Researcher: This site on the mycobacterial lipoprotein LpqH mixes exposed nonpolar side chains with polar and charged ones, spread over strands and loops. A nanobody has to cover the greasy parts without leaving polar groups buried and unpaired.

The target sequence is: MPPGTAQVTINDHALPETHAVKCVPMGSLTAVTTGDSAVGTNAFVSNESALTAKSVNISNLGGFTGSFADGLQGAAGVTLQGYTYTIRGRAEGFDTDNASLRAVGTFTIKVAC

The starting nanobody is: QVQLVESGGGLVQAGGSLRLSCTASGRTDGILLYAWFRQAPGKEREFLATVLVKSGFTYYMDSVKGRFTISRDKGKNTVYLQMDSLKPEDTAVYYCTALVWTRNPRLYWGQGTQVTVSS

Computed backbone of the complex, before any changes:
């Protein structure tokens, strides 16, 4: 993938490629964002020992809003090939258009930093 | 749109402790994390520790792990850095930062507070 691009899939529904991508390194932790807080994702990954995902937040993508938090809810794995992160897992949340409907959202977030 | 003000810096002897505070104001709703950096004379800025706002997850660089503790007071938009077992090598200007989630995310920086550790 070209640097500065992302592809997000929510509940097996691939969303359009986006260039609203930012990767912010902080020591062994990297913050990875797509879009913004209204429509987007953010993720925090660590390479302190093994490459791990610490959290993923999904705002209003594919009709889903929810999160994974390591040790609290959901599950995620992360791989890095070249400069492309692939963050895959499941988040707990709700249907964005009907917040009373709890849902699990599967996600695949590919981000080329 | 986010202002960060640090306090609590000063002079302390080796082996001593200090607690830094940082208060955020302005448009704080979009803050994803707070972090502490420092910059010693003649060196590049060094990331030290972070806390994620939503989950409370904390992460520390090895150089400060076990000696420094980051925490926050959710009700007051305040983040702290408790620094114990201070060494002369910890002498630096310490910066509070916040990462704000917009379409162009950036770290916002305070003006810094001086910490000096004497032997």
């Amino acid at each position: 993938m070209p640097p500065g691009t992302a592809q997000v899939t929510i509940n097996d529904h691939a969303l359009p490629e986006t260039h609203a991508v930012k990767c912010v390194p902080m020591g062994s932790l990297t913050a990875v964002t797509t879009g913004d807080s209204a429509v987007g994702t953010n993720a925090f990954v660590s390479n302190e020992s093994a490459l791990t995902a610490k959290s993923v937040n999904i705002s209003n993508l594919g009709g889903f809003t929810g999160s994974f938090a390591d040790g609290l809810q959901g599950a995620a794995g992360v791989t890095l090939q070249g400069y492309t992160y692939t963050i895959r897992g499941r988040a707990e949340g709700f249907d964005t258009d009907n917040a009373s409907l709890r849902a699990v959202g599967t996600f695949t977030i590919k981000v080329a930093c | 749109q986010v202002q960060l003000v640090e306090s609590g810096g000063g002079l302390v002897q080796a082996g001593g402790s200090l607690r830094l505070s940082c208060t955020a104001s302005g448009r704080t709703d979009g803050i994803l994390l707070y972090a502490w950096f420092r910059q010693a004379p003649g060196k590049e800025r060094e990331f030290l520790a972070t806390v994620l706002v939503k989950s409370g997850f904390t992460y520390y660089m090895d150089s400060v792990k076990g000696r420094f503790t980051i925490s926050r007071d959710k009700g007051k938009n305040t983040v702290y850095l408790q620094m114990d077992s201070l060494k002369p090598e910890d002498t630096a200007v310490y910066y509070c930062t916040a990462l704000v989630w917009t379409r162009n995310p950036r770290l916002y920086w305070g003006q810094g507070t001086q910490v000096t550790v004497s032997s």

Modeller: Every structure and outcome here is predicted by computer, and none is measured. Numbering is sequential along each chain, with no antibody scheme. Mutations are always in the binder, and each variant is compared with the incumbent, the best design so far.

Researcher: What do L99S and P105I do together in CDR3?

Modeller: L99 rests on target V24, and P105 on target K22. Predicted affinity decreases sharply, and no reliable pose emerges. Serine may leave the valine uncovered, but either mutation could be responsible.

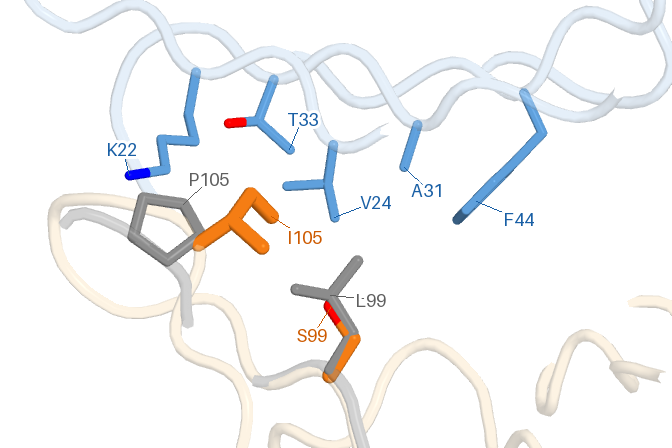
P105I and L99S overlaid on the earlier pose near target K22 and V24, with old side chains gray, new ones orange and target residues blue. Only one of the repeated predictions is pictured each time, with dashes for its possible hydrogen bonds; the text goes by what most predictions agree on, which may be fewer bonds.

Researcher: And L99Q alone, at that same contact with target V24?

Modeller: The modelled interface deteriorates severely, with no dependable placement of the binder. This isolates position 99, and suggests that a polar amide cannot replace leucine against a nonpolar surface.

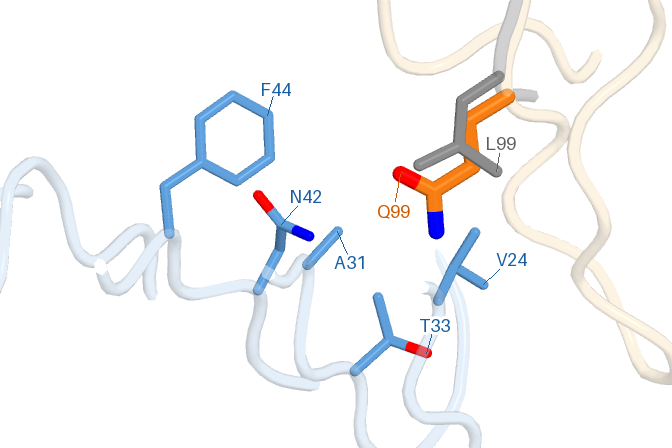
L99Q near target V24, A31 and F44.

Researcher: What about S55Y in CDR2?

Modeller: Binder S55 has no consistent partner. The mutation is predicted to boost binding, so this variant becomes the incumbent. Y55 lies against target S67, A69 and L72 and hydrogen-bonds to S67, while binder K54 gains a hydrogen bond to target N57. A few contacts elsewhere lapse, but the ring probably reaches surface that serine cannot.

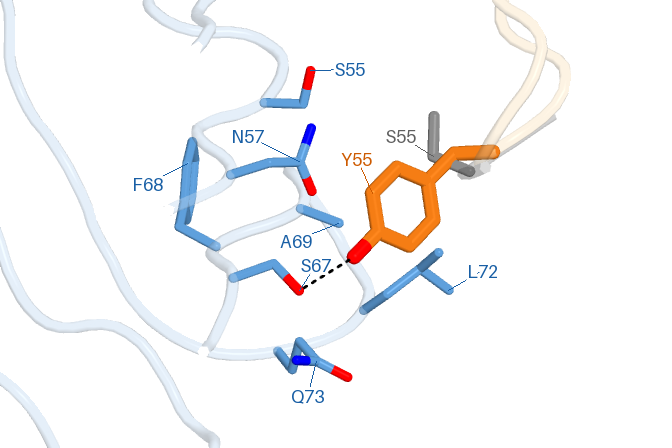
S55Y near target S67, A69 and L72.

Researcher: How do L33E, Y55V and Y59L fare?

Modeller: L33 covers target M26 and F44, Y55 holds its new patch, and Y59 touches target L29 and K54. Predicted affinity falls steeply, leaving no trustworthy pose. A carboxylate beside methionine and phenylalanine is a plausible cost, though both tyrosines disappear too.

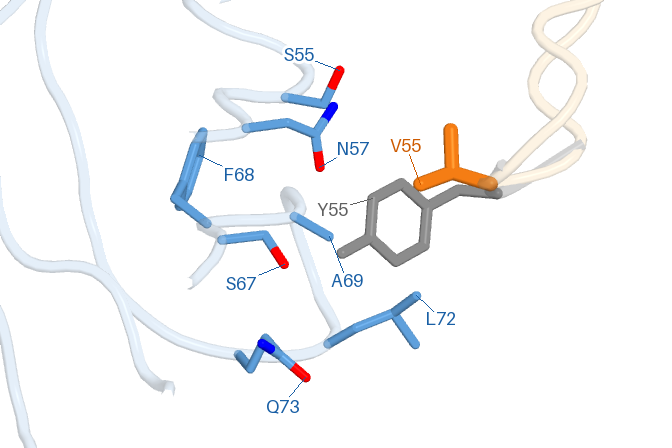
Y55V overlaid on the earlier pose near target S67, A69 and L72.

Researcher: What happens with L32F in CDR1?

Modeller: L32 sits against target N42 and F44. The modelled interface deteriorates greatly. Phenylalanine keeps both partners, but binder F47 loses target G27 and binder L107 loses target V24. The larger ring may push the binder off its seat.

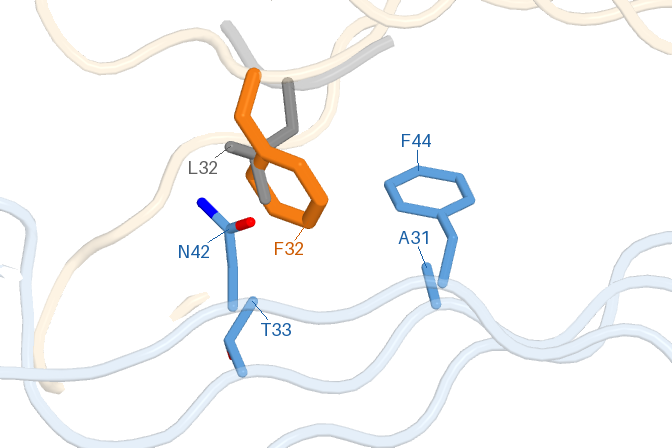
L32F near target N42 and F44.

Researcher: And F57G, L99T and R103K?

Modeller: F57 grazes target K54, S55 and D70, L99 now only brushes target V24 and A31, and R103 leans on target D36. The set is predicted to diminish binding heavily, and no pose is convincing. Another polar residue at 99 fits the earlier pattern, without being singled out.

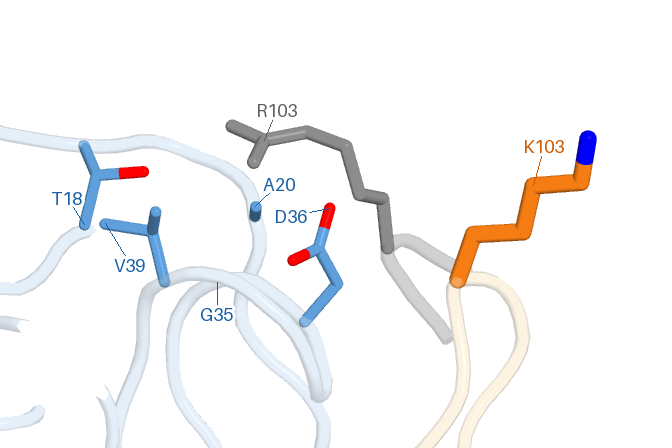
R103K near target G35 and D36.

Researcher: What comes of Y55S with W101F?

Modeller: Y55 covers target S67, A69 and L72, while W101 spans target T33, D36, S37 and G40 through N42. Predicted affinity decreases substantially. Serine again finds no steady partner. F101 stays by the loop, with a backbone hydrogen bond to target S37, but loses G40 and N42. Undoing the tyrosine probably hurts, so the smaller ring's share is unclear.

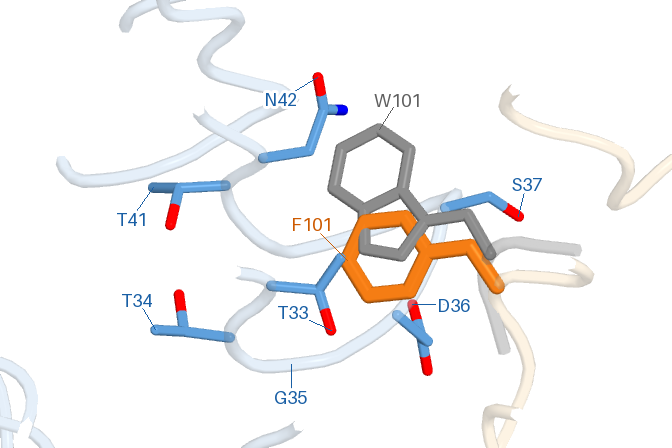
W101F near target T33, D36, S37 and N42.

Researcher: What about Y55H and W101E, replacing the same rings on the same patches?

Modeller: The modelled interface deteriorates drastically, and the binder has no well-defined position. Glutamate gives up tryptophan's broad face and may repel target D36. Histidine's effect cannot be separated from that.

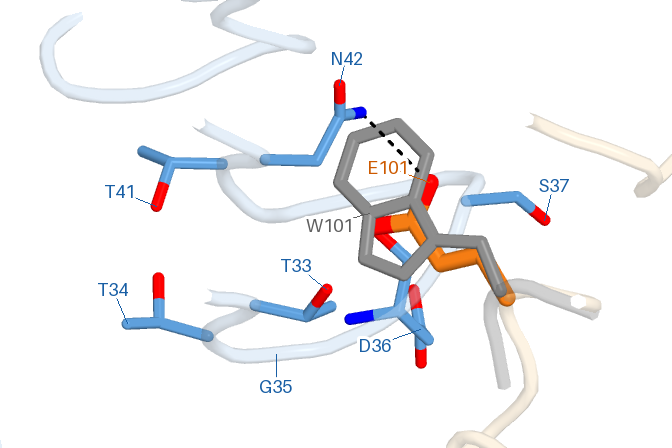
W101E near target T33, D36 and S37.

Researcher: And Y55L by itself, where tyrosine meets target S67, A69 and L72?

Modeller: Predicted affinity decreases, though less dramatically. Leucine only skims target S67 and A69. The hydrogen bond from binder K54 to target N57 goes, as does a salt bridge from binder K65 to target E48. Nonpolar character alone seems insufficient without tyrosine's reach or hydroxyl.

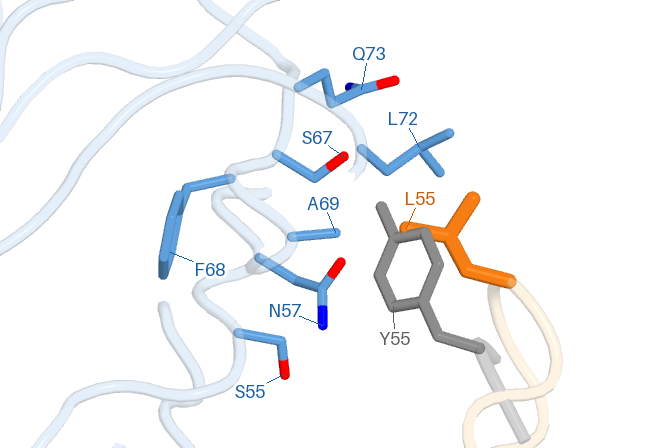
Y55L near target S67, A69 and L72.

Researcher: How does Y55T do alongside L107F?

Modeller: Y55 has those same partners, and L107 touches target V24. This pair is predicted to diminish binding greatly. F107 reaches target M26 as well as V24, but T55 makes only glancing contact with target K54, S55 and A69. Shortening position 55 is a likely contributor.

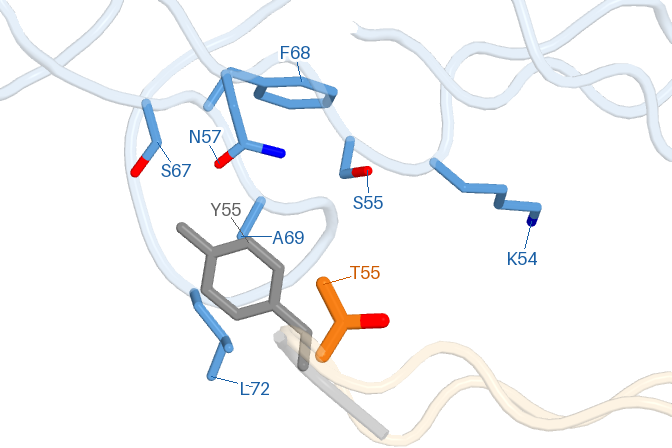
Y55T near target K54, S55 and A69.

Researcher: What of T50K, P105Y and L107F?

Modeller: T50 lightly touches target L29, P105 meets target K22, and L107 meets target V24. A large drop in predicted affinity follows, with no reliable pose. Added bulk or a buried lysine could explain it, but there are no contacts to check.

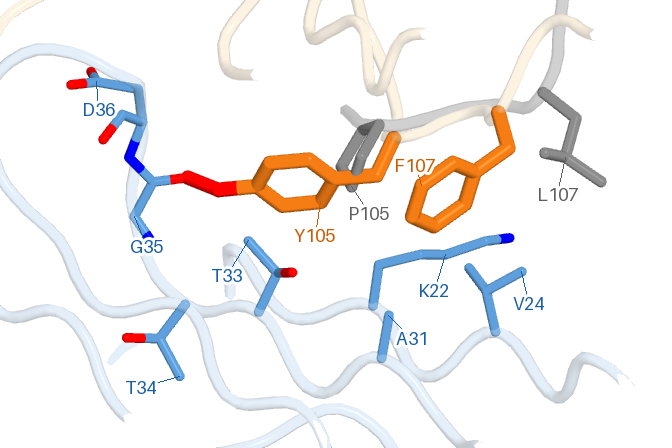
P105Y and L107F near target K22, V24 and T33.

Researcher: And L32Y with Y59D?

Modeller: L32 lies on target N42 and F44, and Y59 on target L29 and K54. The modelled interface deteriorates badly, and the placement is uncertain. A ring at 32 has already proved costly alone, and aspartate would poorly cover a leucine, so both are suspects.

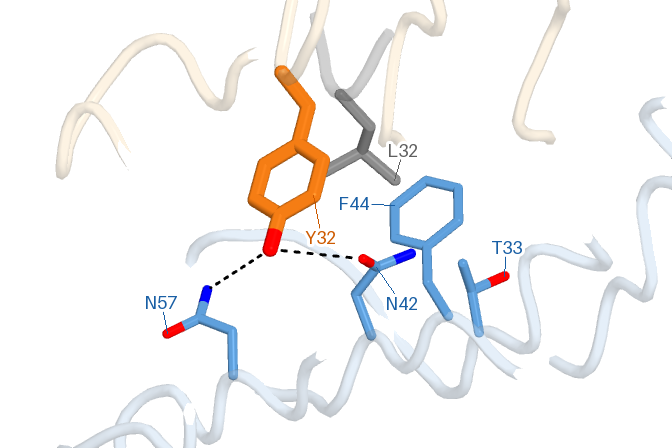
L32Y near target N42 and F44.

Researcher: What do L52F and P105L give?

Modeller: L52 presses on target F44, and P105 on target K22. Predicted affinity decreases steeply, without a credible pose. Crowding at target F44 is possible, but this pair alone cannot assign blame.

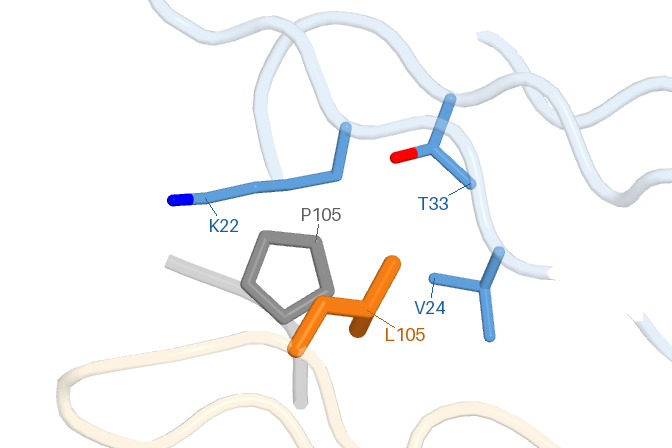
P105L near target K22, V24 and T33.

Researcher: And P105L with R106T?

Modeller: P105 touches target K22, and R106 has no regular partner. The modelled interface improves, and both mutations enter the incumbent. L105 spreads over target K22, V24 and T33, while T106 stays out of contact. Binder T102 gains a backbone-to-backbone hydrogen bond with target S37, and binder L107 shifts from target V24 to M26. Leucine's wider coverage may help, though R106T could matter indirectly. L52F now looks the likelier problem in the previous variant.

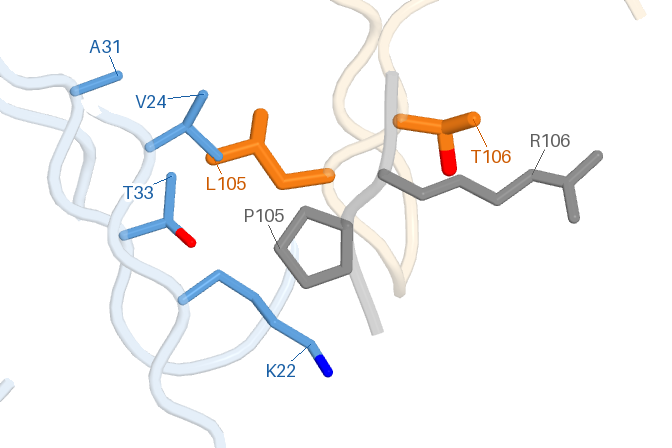
P105L and R106T near target K22, V24 and T33.

Researcher: What does L52S do?

Modeller: L52 still rests on target F44. The mutation is predicted to diminish binding severely. The binder adopts another pose, in which serine just grazes target N57. Taken with L52F, this suggests a need for a nonpolar side chain of about leucine's size.

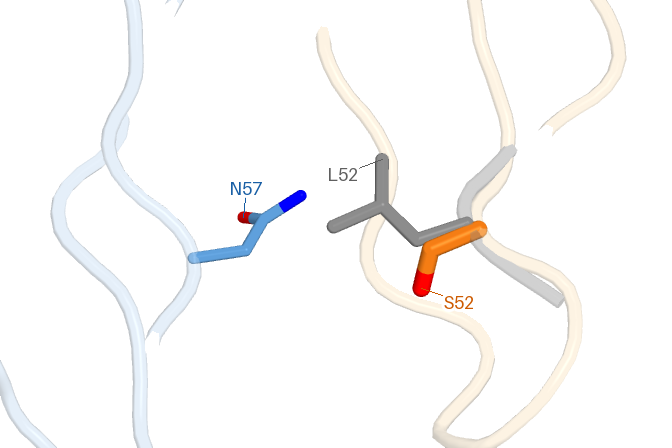
L52S near target N57, with the old binder overlaid on the new pose.

Researcher: How about A35W and W101H?

Modeller: A35 brushes target M26, and W101 covers the stretch around target T33, D36 and N42. Predicted affinity decreases by a wide margin. The pose changes, with W35 on target V24 and A31, and H101 retaining only target D36. Bulk at 35, lost coverage at 101, or both may displace the binder.

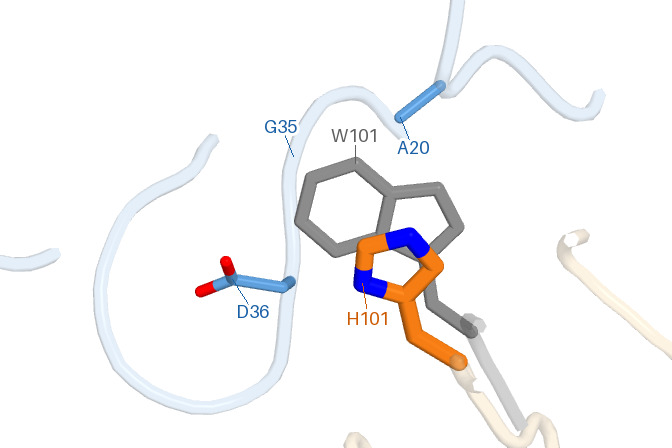
W101H near target G35 and D36, with the old binder overlaid on the new pose.

Researcher: What follows from L33A, F57L and N104D?

Modeller: L33 touches target M26 and F44, F57 touches target K54, A69 and D70, and N104 is barely in contact with target K22. Predicted affinity increases, so all three carry forward. D104 forms a salt bridge with target K22, L57 settles on target A69 and L72, and A33 keeps target F44. Binder K54 switches its hydrogen bond from target N57 to S67. Charge pairing and a better nonpolar fit are both plausible, but neither is isolated.

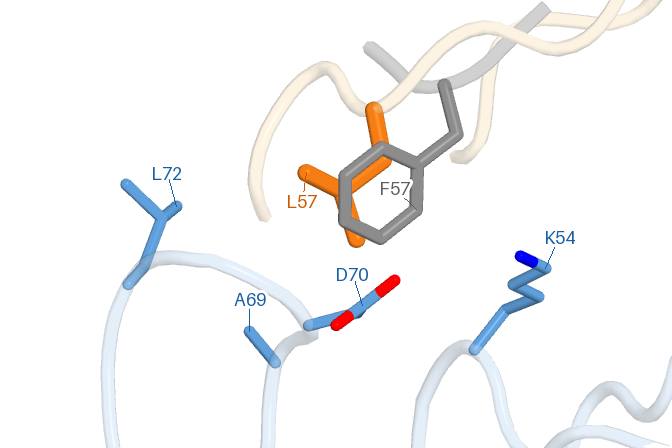
F57L near target K54, A69, D70 and L72.

Researcher: And A35P with T102A?

Modeller: A35 now sits on target M26, and the backbone of T102 hydrogen-bonds to that of target S37. The modelled interface improves, making this the incumbent. Both interactions persist, the latter needing no threonine side chain. Binder F47, Y59 and M61 gain target L29, S46 and G27 respectively, while binder T50 loses target M26 and L29. The contacts at the mutated positions do not explain the gain.

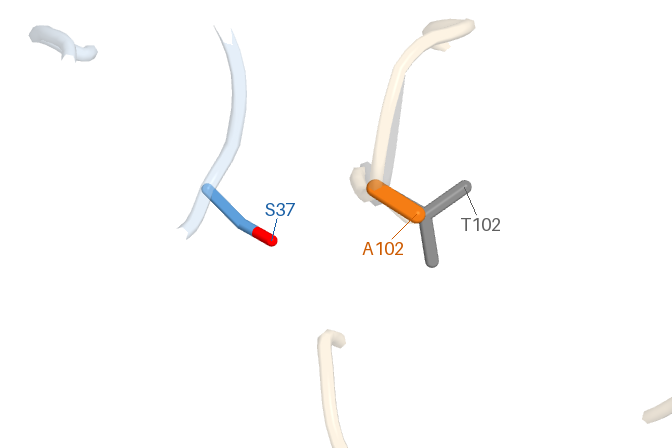
T102A near target S37.

Researcher: Which design comes out best overall?

Modeller: That last variant, which carries L33A, A35P, S55Y, F57L, T102A, N104D, P105L and R106T. Its predicted affinity is far above that of the start, and its interface is modelled with confidence.

Its sequence is: QVQLVESGGGLVQAGGSLRLSCTASGRTDGILAYPWFRQAPGKEREFLATVLVKYGLTYYMDSVKGRFTISRDKGKNTVYLQMDSLKPEDTAVYYCTALVWARDLTLYWGQGTQVTVSS

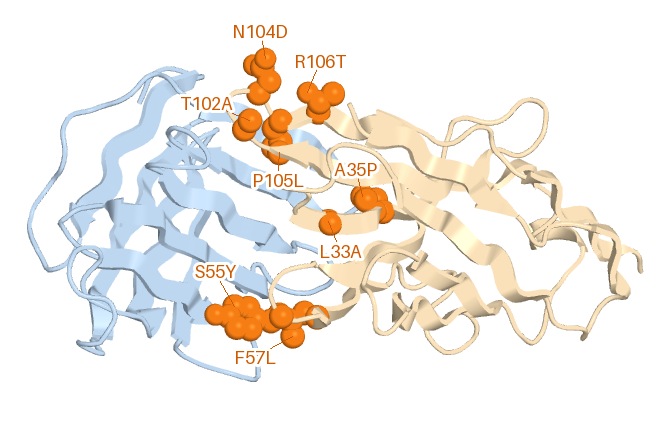
The final complex, with the target pale blue, the binder pale orange and side chains that differ from the start as orange spheres.

Researcher: So what does this target want from a binder?

Modeller: The predictions favor closely fitted nonpolar side chains over the strands. Binder L32, A33, L52 and L99 surround target F44, L99 and L105 cover target V24, and P35, F37 and F47 cover target M26. Large aromatics suit the flanks. Y55 lies over target S67, A69 and L72, now hydrogen-bonding to Q73, and W101 spans the surface from target T33 to N42. Y59 combines packing on target L29 with hydrogen bonds to S28 and S46.

Polar partners complete the modelled interface, with binder D104 paired to target K22, binder K65 to target E48, and the backbone at 102 to target S37. The predictions argue against polar residues at 52 or 99, a ring at 32 and a smaller residue at 55. They also lean against a ring at 52 or replacing W101, although those changes only appear alongside other mutations.